# Nanobody substitutions at a helical surface of VapC

The nanobody covered a mostly helical surface of ribonuclease VapC from Gammaproteobacteria, where hydrophobic side chains lie among charged and polar ones. All structures and outcomes here are computed predictions, plausible but untested by experiment.

Target sequence: MGYVKVTARVLFDTCVWIDFLRFPDGRAGDLLAEALEDDTALLCGAITTELLQGAKSSKENKQLDLIFSSIESLPCDESLWHEAGLVLQKLRQQGITVPLTDALIAVIAKKHHVDVVTLDKHFKYLPVKGWRNK

Starting nanobody: DVQLQESGGGLVQAGGSLRLSCAASGSILDLLQIGWWRQAPGKEREFVARIILGFIITLADSVKGRFTISIDSAENTLALQMNRLKPEDTAVYYCFAKHRRGYWGQGTQVTVSS

In silico complex, binder last:
């Protein structure tokens, strides 16, 4: 009875998906593989857009279509767009520049109370709980 | 829904080989993942090997170098080649497939005698 694992739902950043598809034995790839098995991996529009932007072949597009049809995507409404803008404005005033997509991912994760797993150092500046950087 | 049927289990002596097969009702290449788990008596079900997106192969540390997982797309089957079998490999082996939800086969018994 005590070995039923309850794994929290997790939003995996674009870089983790790319790393997993190229190097599945990496530490971040292990986390993503476990989340796929446990049905706890999440997407959002910023991540799917970046993955599609990087795809160069019909094979890659088919892999992405399978991922997108299998994994829940968290929505991003206009209030989250506005919040992302305010986050970026505040960081710019501090001399810090982060990509729009990272800000969107962070505010989406915050709204939905999920952690973000990422390899990207920019996430230390963002208002997201439970991010992991190795 | 995906229906999975394992075959190829049996009794084999330690050091021997066995090949398991899993037939799927739908195209295996349309699945996010397909693989093998096993459960020994009194133990939790544990991961053995899987293929994600038809080409990303992961094996449990305990079977690396001894087991090989593959898809036969023409026969629409998943295979597990098990070499240098040990008594601790004795278990019911389950085929598992996932697209949006997970599907399990009924399992096939593998018994490795010393």
């Amino acid at each position: 009875m005590g070995y039923v694992k309850v794994t929290a739902r997790v939003l995996f950043d674009t870089c983790v998906w790319i790393d997993f598809l190229r190097f599945p034995d990496g530490r971040a790839g292990d986390l993503l593989a476990e989340a796929l098995e446990d049905d706890t991996a999440l997407l959002c529009g910023a991540i799917t857009t970046e993955l599609l932007q990087g795809a160069k072949s019909s094979k890659e597009n088919k892999q992405l279509d399978l991922i997108f049809s299998s994994i829940e995507s968290l929505p991003c409404d206009e209030s989250l767009w506005h919040e992302a803008g305010l986050v970026l404005q505040k960081l710019r005033q501090q001399g810090i520049t982060v990509p729009l997509t990272d800000a969107l991912i962070a505010v989406i994760a915050k709204k939905h109370h999920v952690d973000v797993v990422t390899l990207d150092k920019h996430f230390k500046y963002l208002p997201v709980k439970g991010w992991r950087n190795k | 829904d995906v229906q999975l049927q394992e075959s190829g289990g049996g009794l084999v002596q330690a050091g021997g080989s066995l090949r398991l097969s899993c037939a799927a009702s739908g195209s295996i290449l349309d699945l996010l993942q397909i693989g093998w788990w096993r459960q020994a008596p009194g133990k939790e079900r544990e991961f053995v090997a899987r293929i994600i997106l038809g080409f990303i192969i992961t094996l449990a540390d305990s079977v690396k170098g001894r087991f090989t997982i593959s898809i036969d797309s023409a026969e629409n089957t998943l295979a597990l080649q098990m070499n240098r079998l040990k008594p601790e490999d004795t278990a019911v082996y389950y085929c598992f497939a996932k697209h949006r939800r997970g599907y399990w086969g009924q399992g096939t018994q593998v018994t490795v005698s010393s």

Numbering is sequential along each chain and follows no antibody scheme. Residues belong to the binder unless marked as the target's. Each design was made from and compared with the parent, the best design up to that point.

## L32D

L32 in CDR1 became aspartate. Its contacts were unknown, as the starting nanobody could not be placed reliably on the target. The design underperformed in silico. Its placement was also uncertain, leaving no structural explanation.

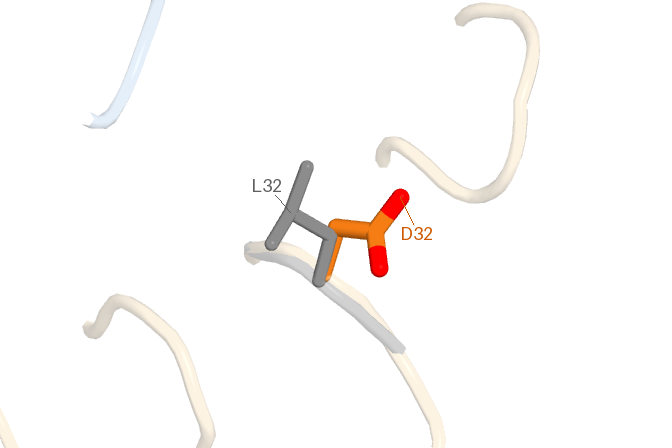
L32D, with the old binder laid onto the new pose and no target residue near enough to draw; close-ups show old side chains in gray, new ones in orange and target residues in blue. In every panel, a dashed line is a polar contact in that particular model; the description keeps to bonds found in a majority of the models.

## Q33D

Aspartate replaced Q33 in CDR1, whose partners were likewise unknown. The substitution was predicted to impair binding. The complex remained too uncertain to say why.

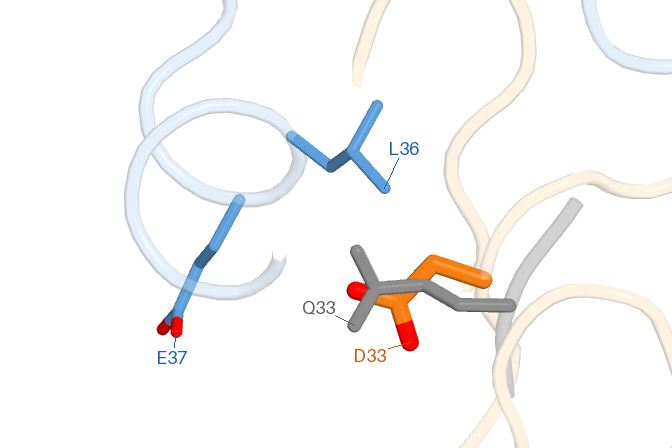
Q33D beside target L36 and E37.

## L29W

L29, another CDR1 residue without assignable contacts, became tryptophan. The design ranked about level with the parent, which was retained. The larger ring did not settle the binding mode.

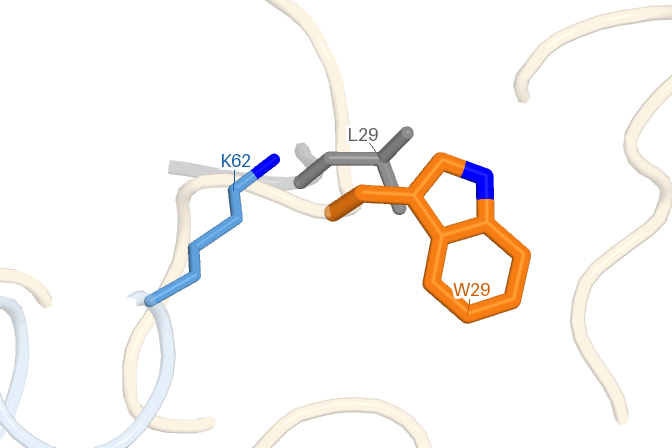
L29W beside target K62.

## F55D

In CDR2, F55, also without known partners, became aspartate. This design outperformed the parent in silico and replaced it. The nanobody now took a defined position, with D55 lying against target K59 and forming a salt bridge to it. That charge pairing, unavailable to phenylalanine, probably helped anchor the loop.

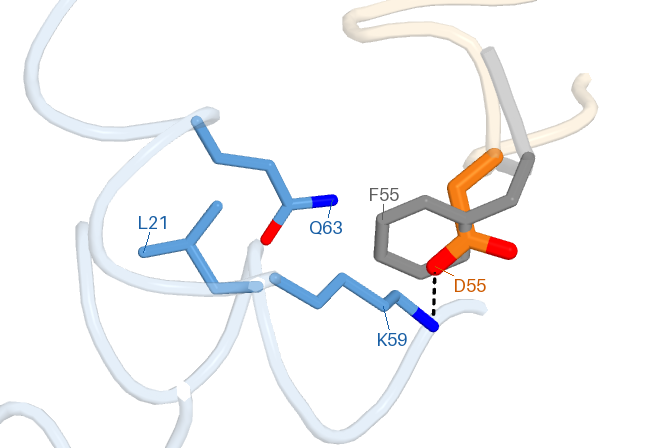
F55D with target L21, K59 and Q63.

## T58K

T58 in CDR2, which had no consistent target contact, became lysine. The substitution was expected to enhance affinity and was kept. K58 formed a salt bridge with target D30, hydrogen-bonded to the backbone of target P24 and rested against target A33. Elsewhere, H99 gained contact with target S69. The long, positive side chain probably reached partners that threonine could not.

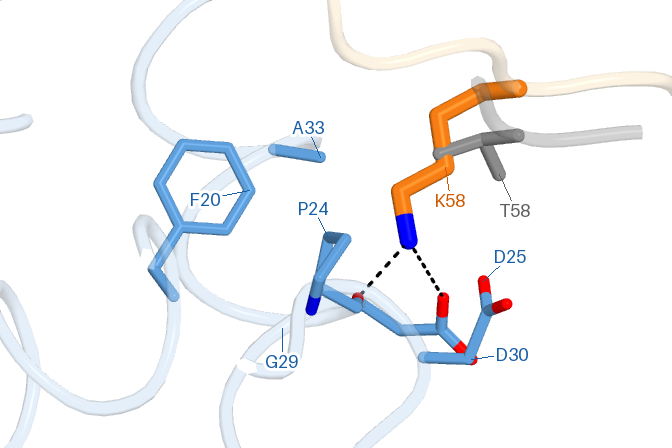
T58K with target F20, P24, D30 and A33.

## R100W

Tryptophan replaced R100 in CDR3, which had hydrogen-bonded to the backbone of target S69. The design ranked lower. W100 only grazed target S69 and S70, and H99 lost its packing against target L66, S69 and S70. A rigid, bulky ring seemed a poor fit for this polar patch.

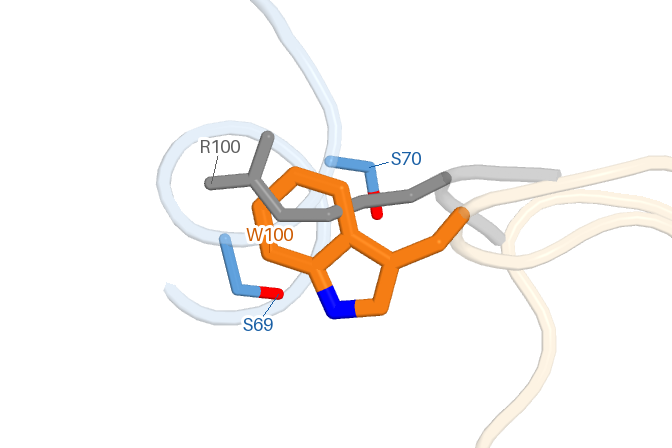
R100W beside target S69 and S70.

## Q33I

Q33 in CDR1, now hydrogen-bonded to the backbone of target L36, became isoleucine. Binding was predicted to improve, and the design became the parent. I33 nestled against target L36 and E37. H99 gained a hydrogen bond to the backbone of target S69, and R100 met target S70. Nonpolar packing apparently outweighed the loss of glutamine's bond, of W37 and R50 packing against target E37, and of R50's bond to the backbone of target A33.

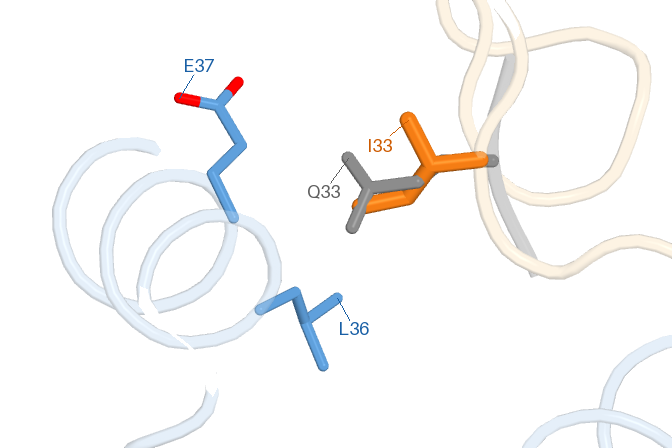
Q33I beside target L36 and E37.

## L31F and G54L

L31 in CDR1, which brushed target L66, became phenylalanine, while G54 in CDR2, which had no stable partner, became leucine. The pair ranked higher and was carried forward. F31 remained peripheral, whereas L54 lay against target K62 and L66. Binder D30 gained a salt bridge to target K62, L53 reached target F20, and K98 bonded to the backbone of target L36. Leucine plausibly covered nonpolar surface that glycine left bare, though neither substitution was tested alone.

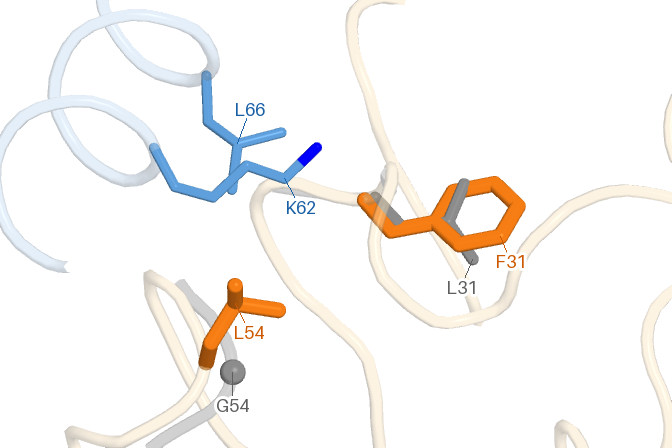
G54L and L31F with target K62 and L66.

## K98N and R100K

In CDR3, K98 became asparagine and R100 became lysine. K98 had formed a salt bridge with target D39 and bonded to the backbone of target L36; R100 had engaged target S69 and S70. The combination was expected to reduce affinity. N98 found no lasting partner, and K100 only skimmed target S69. H99 gained target L66 but lost its bond to the backbone of target S69, and I56 left target P24. The lost polar links probably mattered, but either substitution could have been responsible.

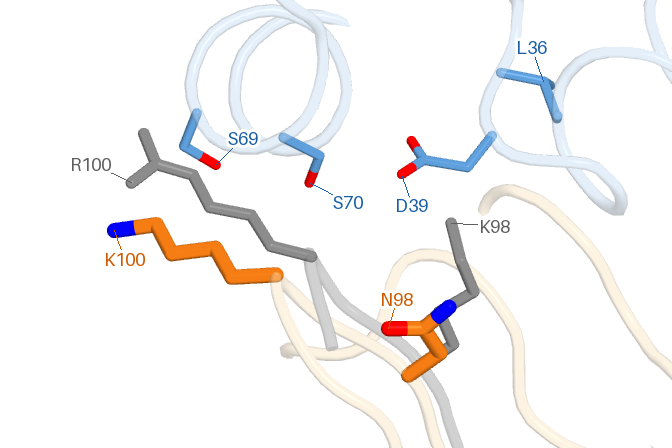
R100K and K98N with target L36, D39, S69 and S70.

## I52R

Arginine replaced I52 in CDR2, which sat against target F20 and A33. The design ranked far lower. Yet R52 kept contact with target F20, bonded to the backbones of target F20 and F23, and formed a salt bridge with target D30. L32 also gained hydrophobic contacts, while binder D30, I33 and L53 lost their links to target K62, E37 and L66, respectively. Placing a long, charged side chain in a nonpolar site may have shifted the interface and cost more than the new bonds returned.

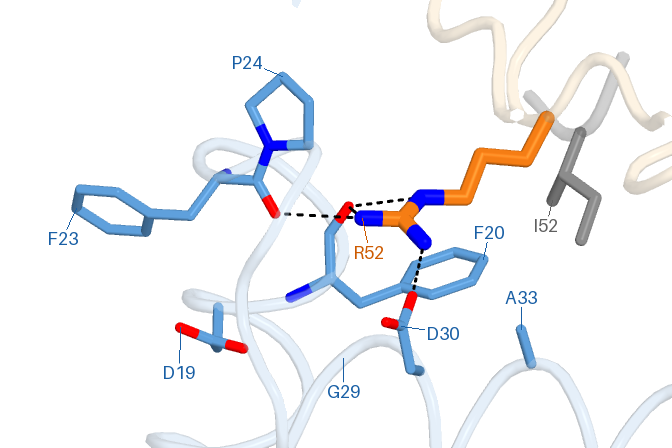
I52R with target F20, F23, D30 and A33.

## I33W and L53M

I33 in CDR1, which contacted target L36 and E37, became tryptophan, and L53 in CDR2 became methionine. L53 had lain among target F20, Q63, L66 and I67, its backbone bonded to that glutamine. The pair was predicted to impair binding severely. W33 made only glancing contact with the former partners of I33. M53 kept the backbone bond and touched target F20, L21 and I67. Among other losses, I52 left target A33. Tryptophan may have been too bulky, but its effect could not be separated from methionine's.

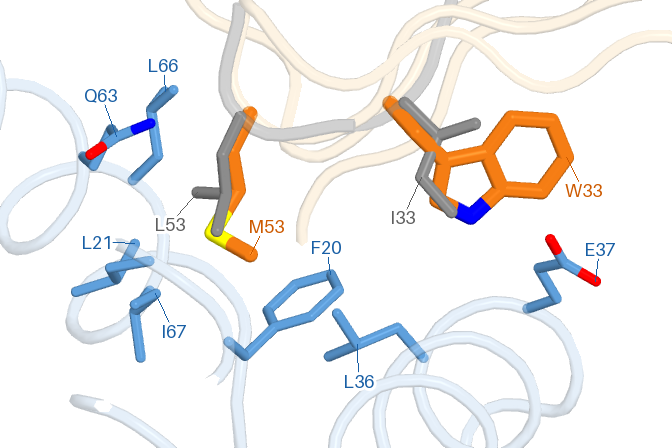
L53M and I33W with target F20, L21, L36, E37, Q63 and I67.

## G102S

G102 in CDR3, without a regular target partner, became serine. Predicted binding was essentially unchanged, and the parent stayed. S102 did not engage the target either. H99 gained contact with target L66 and K98 lost its bond to target L36, suggesting that this bond was not essential.

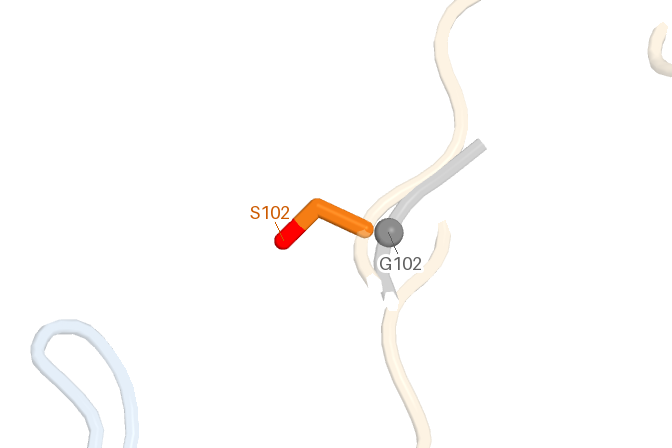
G102S, with no target residue near enough to draw.

## F31W and L54I

F31 in CDR1, at the edge of target L66, became tryptophan; L54 in CDR2, against target K62 and L66, became isoleucine. The design roughly matched the parent in silico and was not adopted. Both new residues reproduced the old contacts, so these sites appeared to tolerate similar hydrophobic side chains.

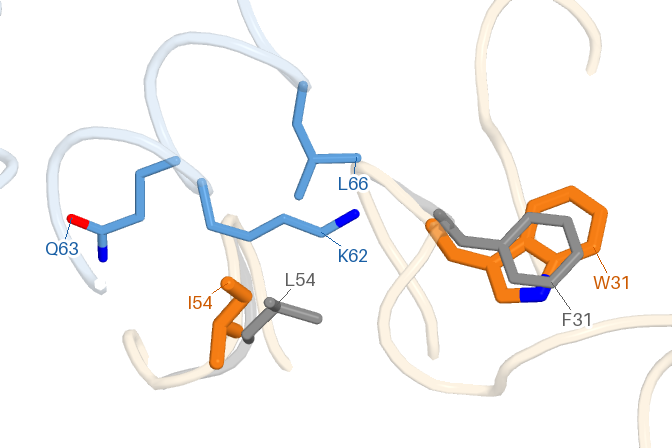
L54I and F31W with target K62, Q63 and L66.

## L54K

Lysine replaced L54, the CDR2 residue covering target K62 and L66. Affinity was expected to fall. K54 scarcely reached target K62, binder D30 lost its salt bridge to that residue, and L53 lost its contact with target F20 and its bond to target Q63. Lost packing and repulsion between the lysines were the likely causes.

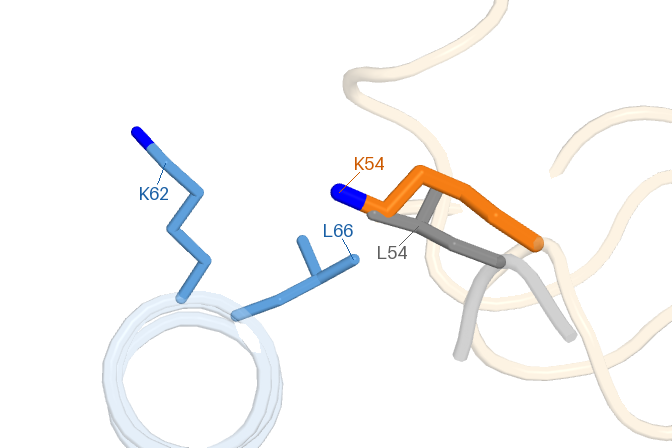
L54K beside target K62 and L66.

## L53V

L53 in CDR2, which touched target F20, Q63, L66 and I67, was shortened to valine. The ranking hardly moved, and leucine was retained. V53 kept the backbone bond to target Q63 and packing against target Q63 and I67. L32 also reached target I67, perhaps offsetting the smaller side chain and the lost links from D55 to target Q63 and from I56 to target P24.

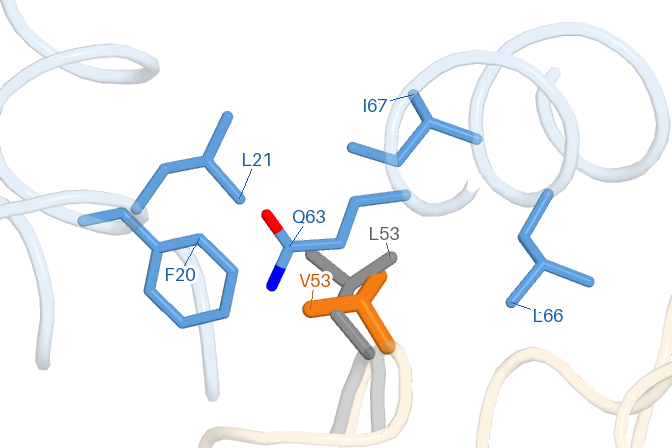
L53V with target F20, L21, Q63, L66 and I67.

## L53P and H99N

L53, in that same CDR2 site, became proline, and H99 in CDR3 became asparagine. H99 had lain against target S69 and S70, hydrogen-bonding to the former's backbone and side chain. The design underperformed in silico. P53 held only target Q63, backbone bond included, and N99 merely brushed target S70. D55, K98 and R100 lost hydrogen bonds, although L32 gained hydrophobic contacts. Proline's rigidity, the loss of histidine's bonds, or both could explain the result.

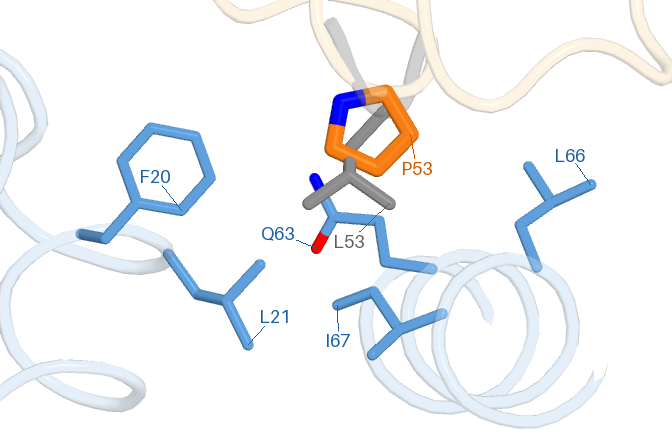
L53P with target F20, L21, Q63, L66 and I67.

## L31F, Q33I, G54L, F55D and T58K together

The best design overall carried these five substitutions. It ranked far higher than the start and had a confidently predicted interface.

Final sequence: DVQLQESGGGLVQAGGSLRLSCAASGSILDFLIIGWWRQAPGKEREFVARIILLDIIKLADSVKGRFTISIDSAENTLALQMNRLKPEDTAVYYCFAKHRRGYWGQGTQVTVSS

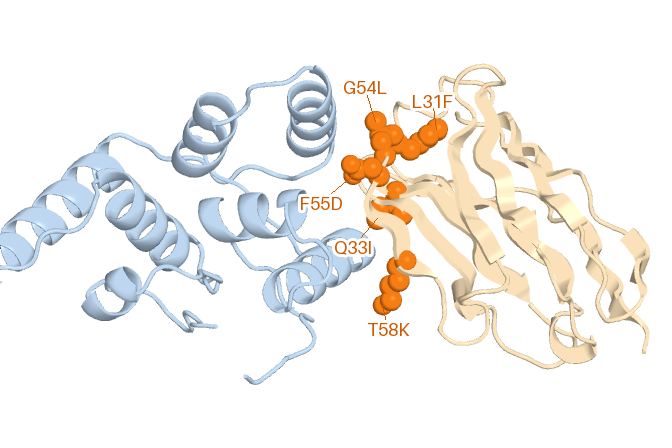
The final complex, with the target in pale blue, the binder in pale orange and side chains that differ from the start as orange spheres.

The predictions favored an aliphatic center: I52 against target F20 and A33, leucine or valine at 53 against target Q63 and I67, leucine or isoleucine at 54 over target K62 and L66, and I33 against target L36 and E37.

Around it, they favored complementary charges, pairing binder D55, D30, R50 and K98 with target K59, K62, E37 and D39, respectively. H99 and R100 supplied hydrogen bonds to target S69. Lysine was also favored at 58, although its initial contacts were not among those of the final interface.

The predictions argued against arginine at 52, lysine at 54, tryptophan at 100 and, in the starting context, aspartate at 32 or 33. They also disfavored the pairs I33W/L53M, K98N/R100K and L53P/H99N. In these models, the target preferred compact nonpolar side chains on its hydrophobic patch and matched charges around it, and extra polar bonds alone did not ensure a higher rank.